# Nanobody design against a Methanocorpusculaceae protein adenylyltransferase

Target sequence: MSIRQTVLETLEHEYPYLQERFGLVQLRLFGSVSRGEDSEESDIDLLYIFKPEYETYQNLFALHEYLTELFGRKVDLVSEEWSGERFLSVVLQDAVTCSAGGMA

Starting nanobody, numbered sequentially along the chain: EVQLVESGGGLVQAGESLRLSCAASGSLSNILSWGWYRQPPGKQREGVAAITSSGRLFYAESVKGRFAISKANAKNTVYLQMNSLRPEDTAVYYCKVIQGRKSYWGQGTQVTVSS

Backbone model:
């Protein structure tokens, strides 16, 4: 059974805090969970953009630990800013973007 | 429930090395991350290094290239190799495990680096 809906609801609820605490400009769900094709072994794959002053290893470390505990599941964080155009053209087709009032 | 016991701390001189160990016991299924944190005197606890169940590594900027985290799966033990120690590395070092939606912490081990 897919965790897609649970993940989307959790992200919608948490996103204002995630923005404030970790300085996120954007967070998007992608990969098998975003498509509803996940298994019990699938990571939760997320694309992120930080505000410039938050672009640090310490902040990425802290975000990863928070999300891992939040979901109780493996989380894979990928920088949208540092990803190649080819990779992004594929993953953004099914990506869901977080917002404080819902997911798109 | 996970119980964690750190060991290997001590007093060393700047430039020396130490290896910390964290032995895990109890119910050990579904551990997602093993990590090391430290609390310097008078400061907030901060992340040092972590290794995930998929083998991904995280390091604080201040320790990158000097510290190495590793895990011995058969022994349920995680290690922190600390090389080229500096006085600013002085802290109580804590082991942390994320299991499901909970984090567990060890009691801490003191590392003191004199100049």

All structures and binding effects described here were predicted by computation, not measured experimentally.

## Trial 1

The binder's S33, which hydrogen-bonded to target E65 from CDR1, was changed by S33→L. Predicted affinity fell sharply, and no reliable binding pose emerged. Leucine probably failed because it added bulk and lacked the hydroxyl that engaged the carboxylate.

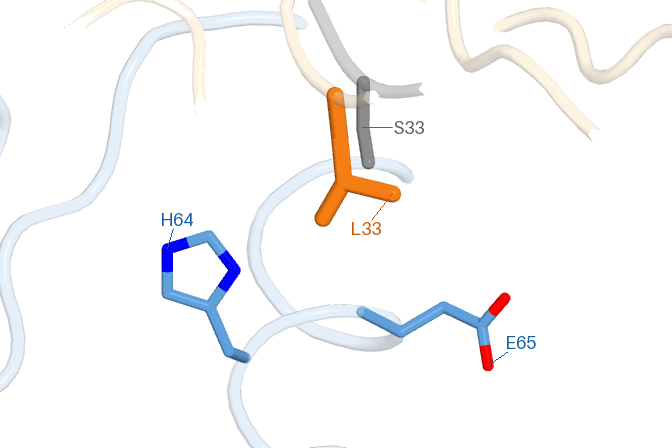
S33→L near target H64 and E65, with the old side chain gray, the new one orange and target residues blue. Only one of the repeated predictions is pictured each time, with dashes for its possible hydrogen bonds; only those that persist from model to model count as bonds in the text.

## Trial 2

F58→I replaced a CDR2 ring that lay against target F61 and H64. The variant was predicted to bind much more weakly, and its placement was uncertain. A shorter, branched side chain probably could not cover those rings as a flat aromatic did.

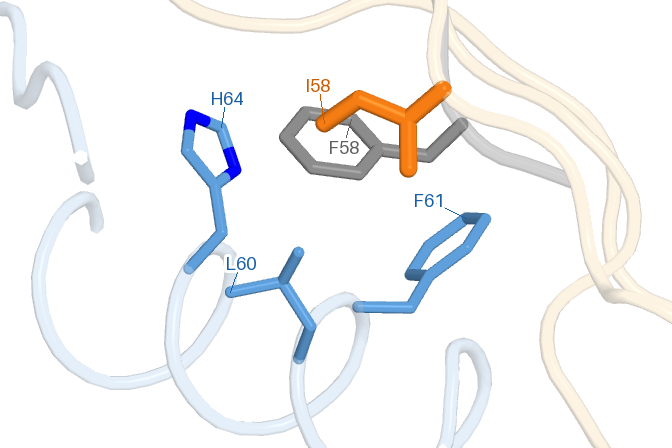
F58→I near target L60, F61 and H64.

## Trial 3

L28→T, Q99→E and K102→R were combined. Of the original residues, only K102 even grazed the target, at E69. The set was expected to reduce affinity and gave no dependable pose, a result these sparse contacts did not explain.

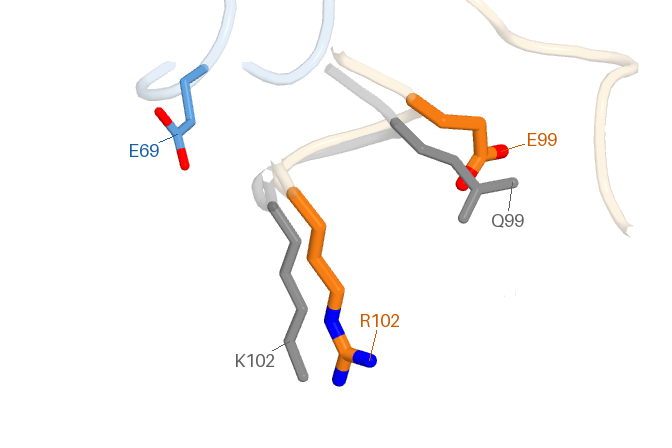
K102→R and Q99→E, with target E69.

## Trial 4

The changes were A50→I, F58→T and R101→K. Binder A50 and F58 both rested on target F61, F58 also met H64, and R101 brushed target E69 through G72. Predicted affinity dropped steeply, leaving the complex poorly defined. Losing the aromatic ring again was a plausible cause, although isoleucine might also have crowded F61.

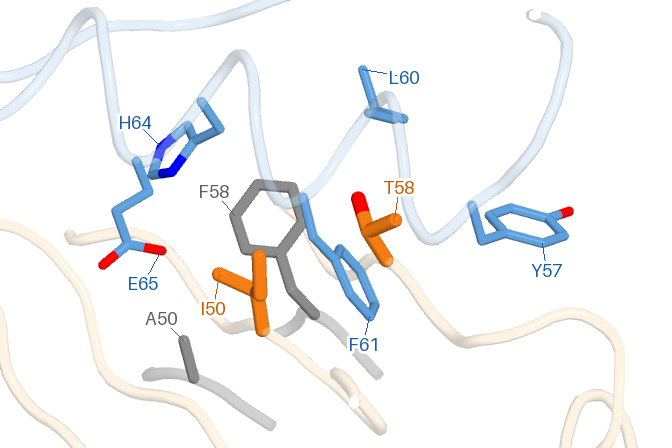
F58→T and A50→I near target F61 and H64.

## Trial 5

T52→A shortened a CDR2 residue that only skimmed target H64. This variant was predicted to bind more tightly and became the working design. Alanine kept the same marginal contact, while binder K64 lost a hydrogen bond to target Y57, so the contacts did not account for the gain.

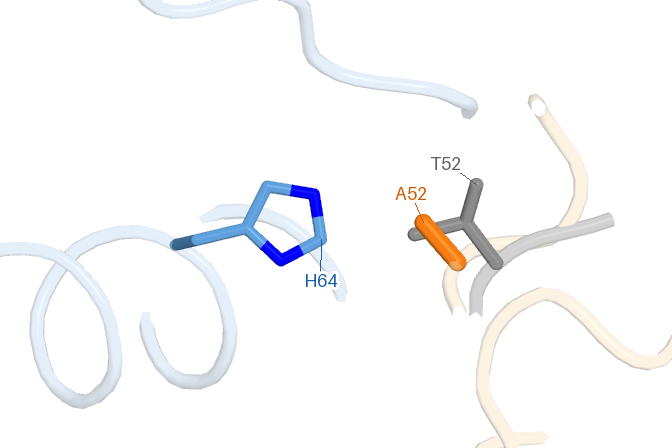
T52→A beside target H64.

## Trial 6

S53→A, S54→N and F58→Y altered CDR2. S53 had grazed target K74, S54 had no stable contact, and F58 lay against target L60, F61 and H64. Predicted affinity rose, and all three were carried forward. A53 now packed against K74, N54 lightly touched target D43 and K74 through D76, and Y58 kept the ring's partners. Closer contact with the lysine's hydrocarbon stem may have helped, but no change was isolated.

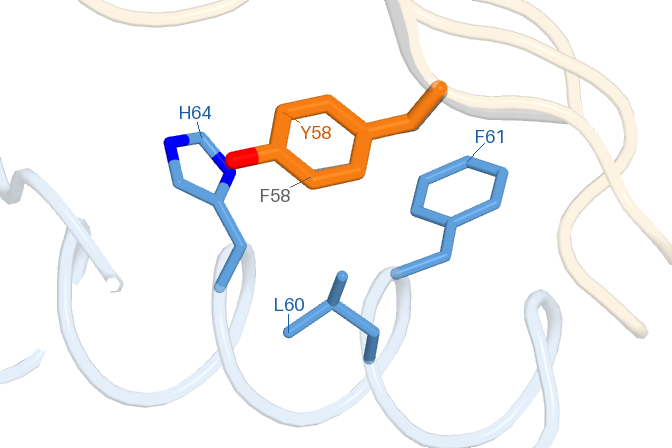
F58→Y with target L60, F61 and H64.

## Trial 7

S33→L, A52→T and Q99→E were applied together. S33 bonded to target E65, A52 skimmed target H64, and Q99 had no lasting contact. The combination was expected to reduce affinity greatly, and its pose was unresolved. This agreed with earlier results, in which L33 and T52 had each been the less favorable choice.

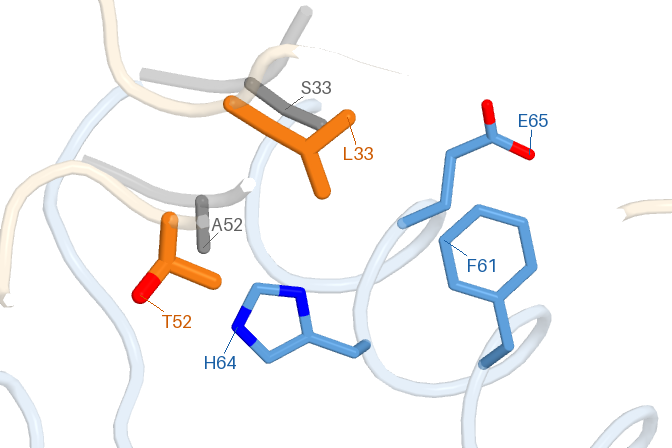
S33→L and A52→T near target F61, H64 and E65.

## Trial 8

G100→L added a side chain where CDR3 passed lightly over target T68, E69 and G72. Predicted affinity fell substantially. L100 retained only a faint contact with G72, suggesting that the loop needed glycine's small size or backbone flexibility.

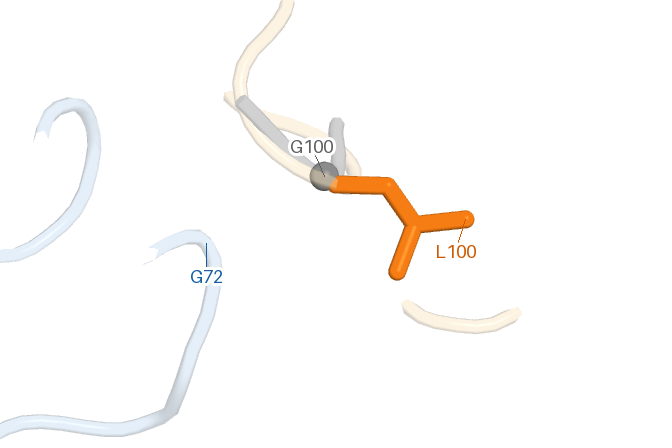
G100→L beside target G72.

## Trial 9

S33→R, A50→P and K102→S replaced residues that, respectively, bonded to target E65, packed against F61 and grazed E69. The variant was predicted to bind far more weakly and could not be placed reliably. Despite its complementary charge, arginine may have been too large, and proline may have distorted the binder's strand.

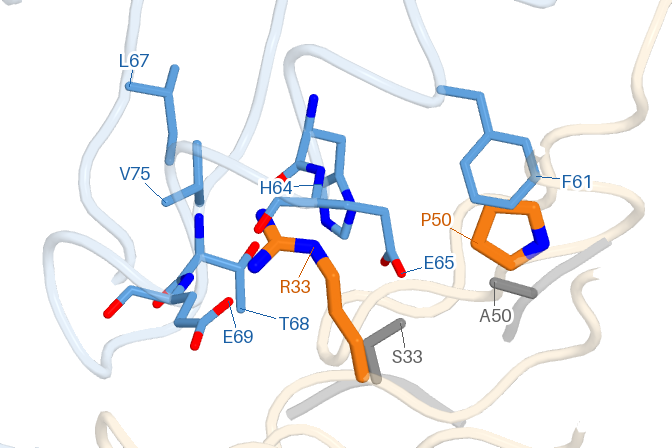
S33→R and A50→P overlaid on the earlier design's pose, near target F61, H64 and E65.

## Trial 10

The changes were L32→Y, A53→M and S103→G. L32 nestled against target T68, G72, R73 and K74, A53 also met K74, and S103 hydrogen-bonded to target E69. A large fall in predicted affinity followed, with no convincing pose. Crowding around K74 or removal of the serine hydroxyl could have been responsible.

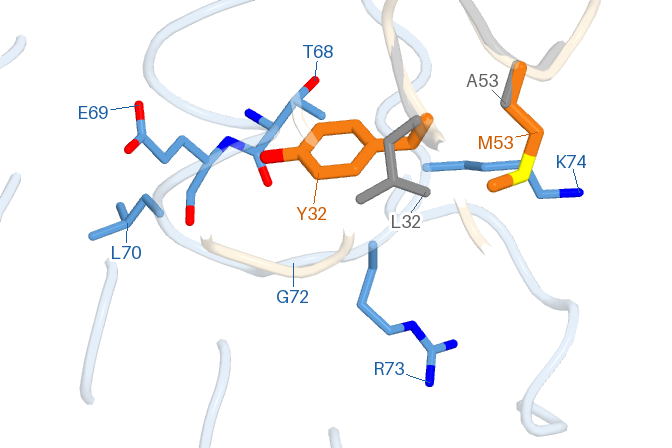
L32→Y and A53→M overlaid on the earlier design's pose, near target T68, G72, R73 and K74.

## Trial 11

S33→Y, Y59→R and R101→L were combined. S33 bonded to target E65, Y59 brushed target Y57, Q58 and F61, and R101 lay against target F71. The set was expected to reduce affinity markedly, and the binding mode was uncertain. Tyrosine's hydroxyl probably sat too far out to replace serine's, though the other changes may have contributed.

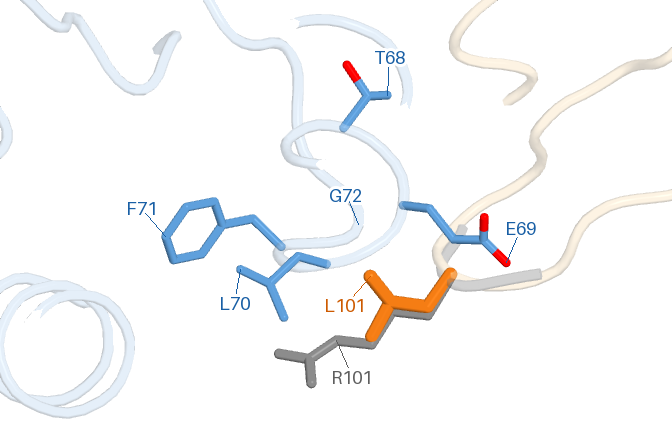
R101→L overlaid on the earlier design's pose, near target L70 and F71.

## Trial 12

L32→V, K96→V and I98→V placed valine at three sites. L32 covered target T68 and G72 through K74, K96 formed a salt bridge with target E65, and I98 packed against E65, T68 and E69. Predicted affinity fell steeply, without a trustworthy pose. The shorter side chains probably loosened the packing, and V96 could not pair with an acid.

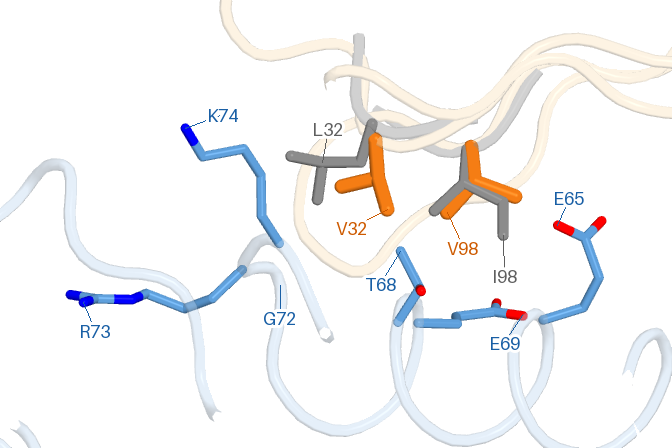
L32→V and I98→V overlaid on the earlier design's pose, near target E65, T68, E69 and G72.

## Trial 13

The changes were R56→P, Y58→A and G100→D. R56 hydrogen-bonded to the backbone of target L77, Y58 covered target L60, F61 and H64, and G100 grazed T68, E69 and G72. The variant was predicted to bind much more weakly, with no settled orientation. Likely liabilities included the missing ring, proline's inability to donate a hydrogen bond and a new negative charge near E69.

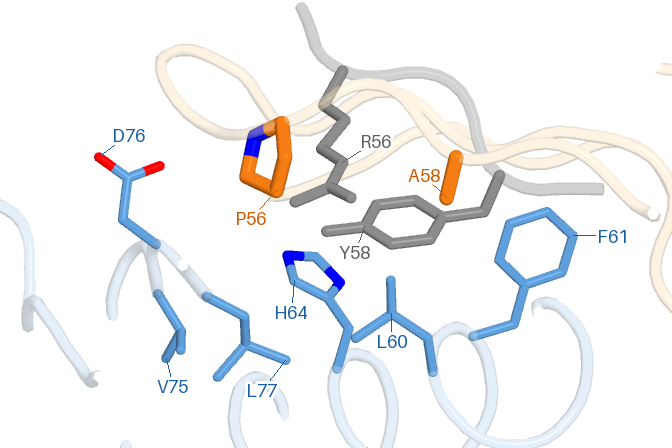
Y58→A and R56→P near target F61, H64, D76 and L77.

## Trial 14

Y58→D, I98→L and R101→K were tried together. Y58 packed against target L60, F61 and H64, I98 against E65, T68 and E69, and R101 against F71. Predicted affinity declined sharply, and the interface was ill defined. Two changes were conservative, so the charged aspartate on a largely nonpolar patch seemed the likeliest cause.

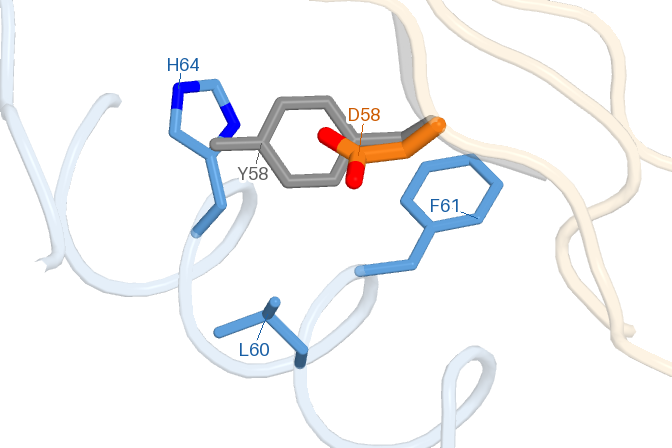
Y58→D overlaid on the earlier design's pose, with target L60, F61 and H64.

## Trial 15

A53→V, N54→Y and S103→V enlarged three residues. A53 rested on target K74, N54 skimmed D43 and K74 through D76, and S103 bonded to E69. These changes were expected to reduce affinity considerably and yielded no credible pose. Bulkier groups may have fitted this polar surface poorly, and V103 could not hydrogen-bond through its side chain.

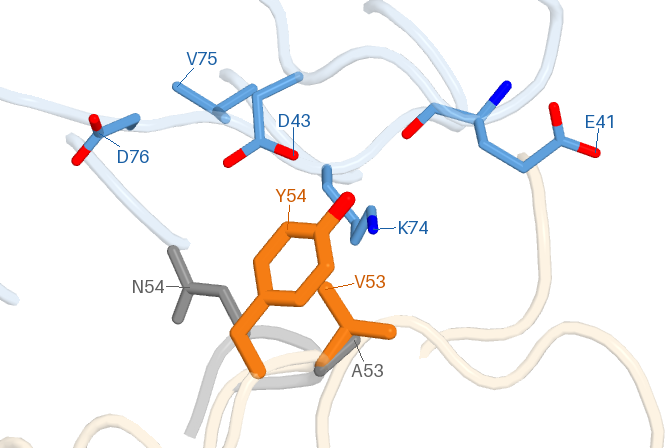
N54→Y and A53→V overlaid on the earlier design's pose, near target D43, K74, V75 and D76.

## Trial 16

S33→A, Y58→T and G100→L altered the residues that bonded to target E65, covered L60, F61 and H64, and grazed T68, E69 and G72, respectively. The variant was predicted to bind far more weakly, and its pose was doubtful. G100→L had been unfavorable alone, so the cost of losing the hydroxyl or the ring could not be separated.

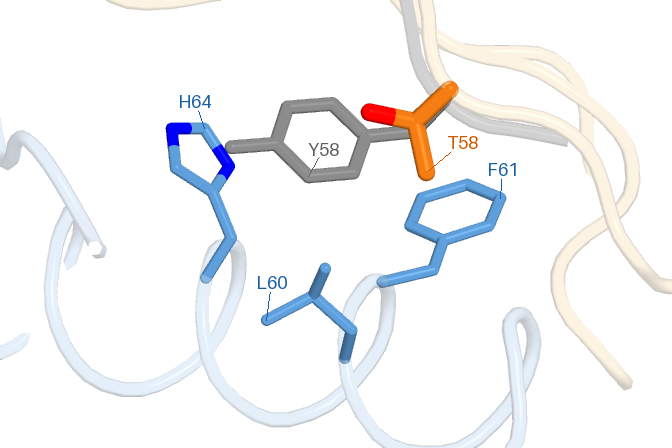
Y58→T with target L60, F61 and H64.

## Trial 17

I98→L, G100→L and R101→I altered CDR3. I98 packed against target E65, T68 and E69, G100 brushed T68, E69 and G72, and R101 met F71. Predicted affinity again dropped greatly, with no reliable placement. L100 might have sufficed to cause this, leaving the other two changes hard to judge.

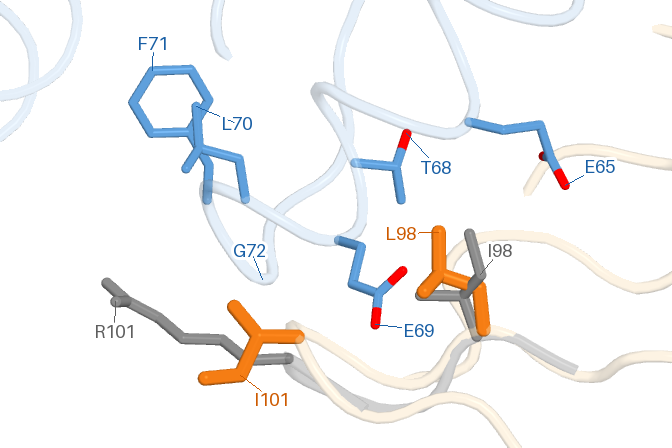
R101→I and I98→L overlaid on the earlier design's pose, near target E65, T68, E69 and F71.

## Trial 18

The changes were L32→Y, Y59→D and K96→R. L32 lay against target T68 and G72 through K74, Y59 skimmed target Y57, Q58 and F61, and K96 paired with E65. Together they were expected to reduce affinity strongly, and no clear pose formed. Arginine preserved the charge, so the cause may have been bulk at binder position 32 or 96, or the new aspartate.

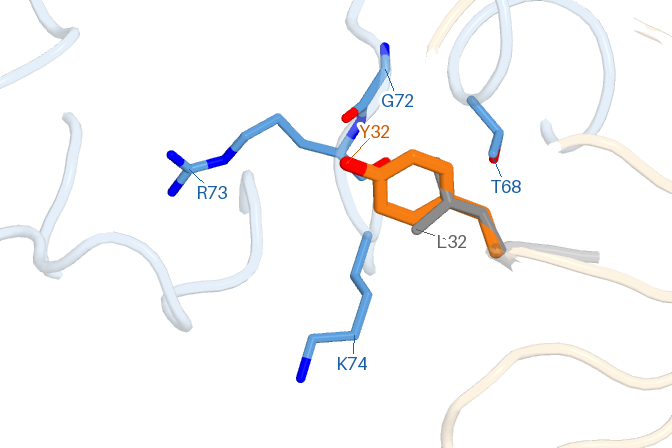
L32→Y overlaid on the earlier design's pose, with target T68, G72, R73 and K74.

## Trial 19

W34→M, R56→N and Q99→E were combined. R56 bonded to the backbone of target L77, whereas W34 and Q99 had no persistent target contact. The variant was predicted to bind more tightly and became the working design. N56 hydrogen-bonded to target D76, while M34 and E99 still made no lasting contact. Binder N54 gained a bond to the target V75 backbone, and binder Y37 packed against target F61, although binder E61 lost a bond to the target Y57 backbone. The shorter asparagine may have seated CDR2 better against the target strand, but its contribution was not isolated.

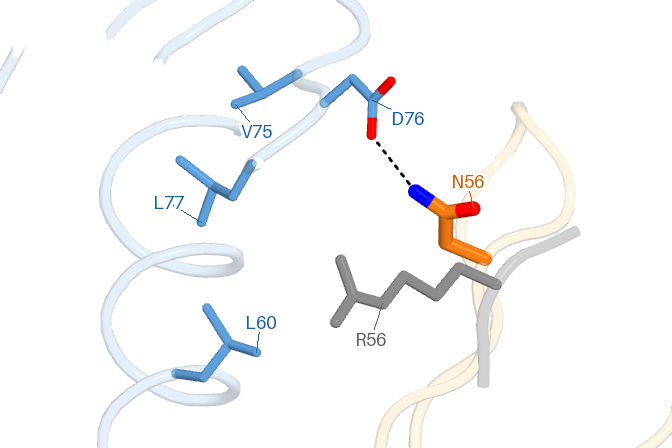
R56→N near target V75, D76 and L77.

## Final design and target preferences

The best design came from trial 19 and carried W34→M, T52→A, S53→A, S54→N, R56→N, F58→Y and Q99→E. It was predicted to bind much more tightly than the starting nanobody, with a confidently modelled interface.

Final sequence: EVQLVESGGGLVQAGESLRLSCAASGSLSNILSMGWYRQPPGKQREGVAAIAANGNLYYAESVKGRFAISKANAKNTVYLQMNSLRPEDTAVYYCKVIEGRKSYWGQGTQVTVSS

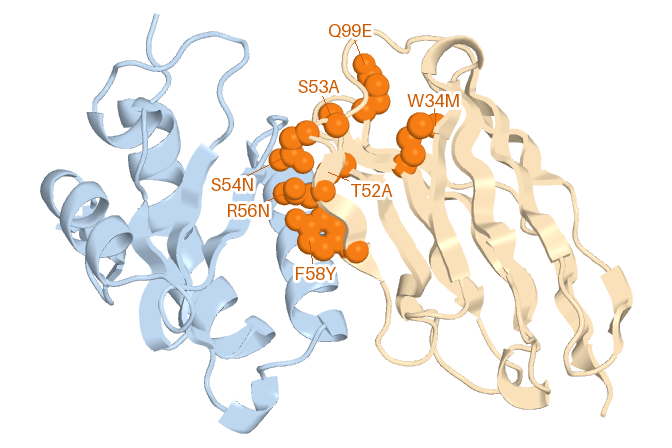
The final complex, with the target pale blue, the binder pale orange and side chains that differ from the start as orange spheres.

The predictions favored a binder fitted closely to the target's helical face. Target F61 and H64 suited an aromatic ring at binder position 58, with A50 and Y37 also packing against F61. Target E65 took hydrogen bonds from binder S33 and Y37 and a salt bridge from K96, while target E69 accepted a bond from S103. Medium-sized aliphatic residues, L32 and I98, covered the surface around target T68, and binder R101 lay against target F71 and bonded to the L70 backbone.

Along the neighboring loops and strand, the predictions favored compact CDR2 residues: alanine at 52, alanine at 53 against target K74, and asparagines at 54 and 56 bonding to target D43, the V75 backbone and D76.

The clearest changes to avoid, each tested alone, were leucine in place of binder S33 or G100 and isoleucine in place of the ring at 58. Every other variant that replaced S33 or G100, or removed that ring, also had much lower predicted affinity. Variants altering L32, A50, K96, I98 or S103 were disfavored too, but those changes were tested only in combination.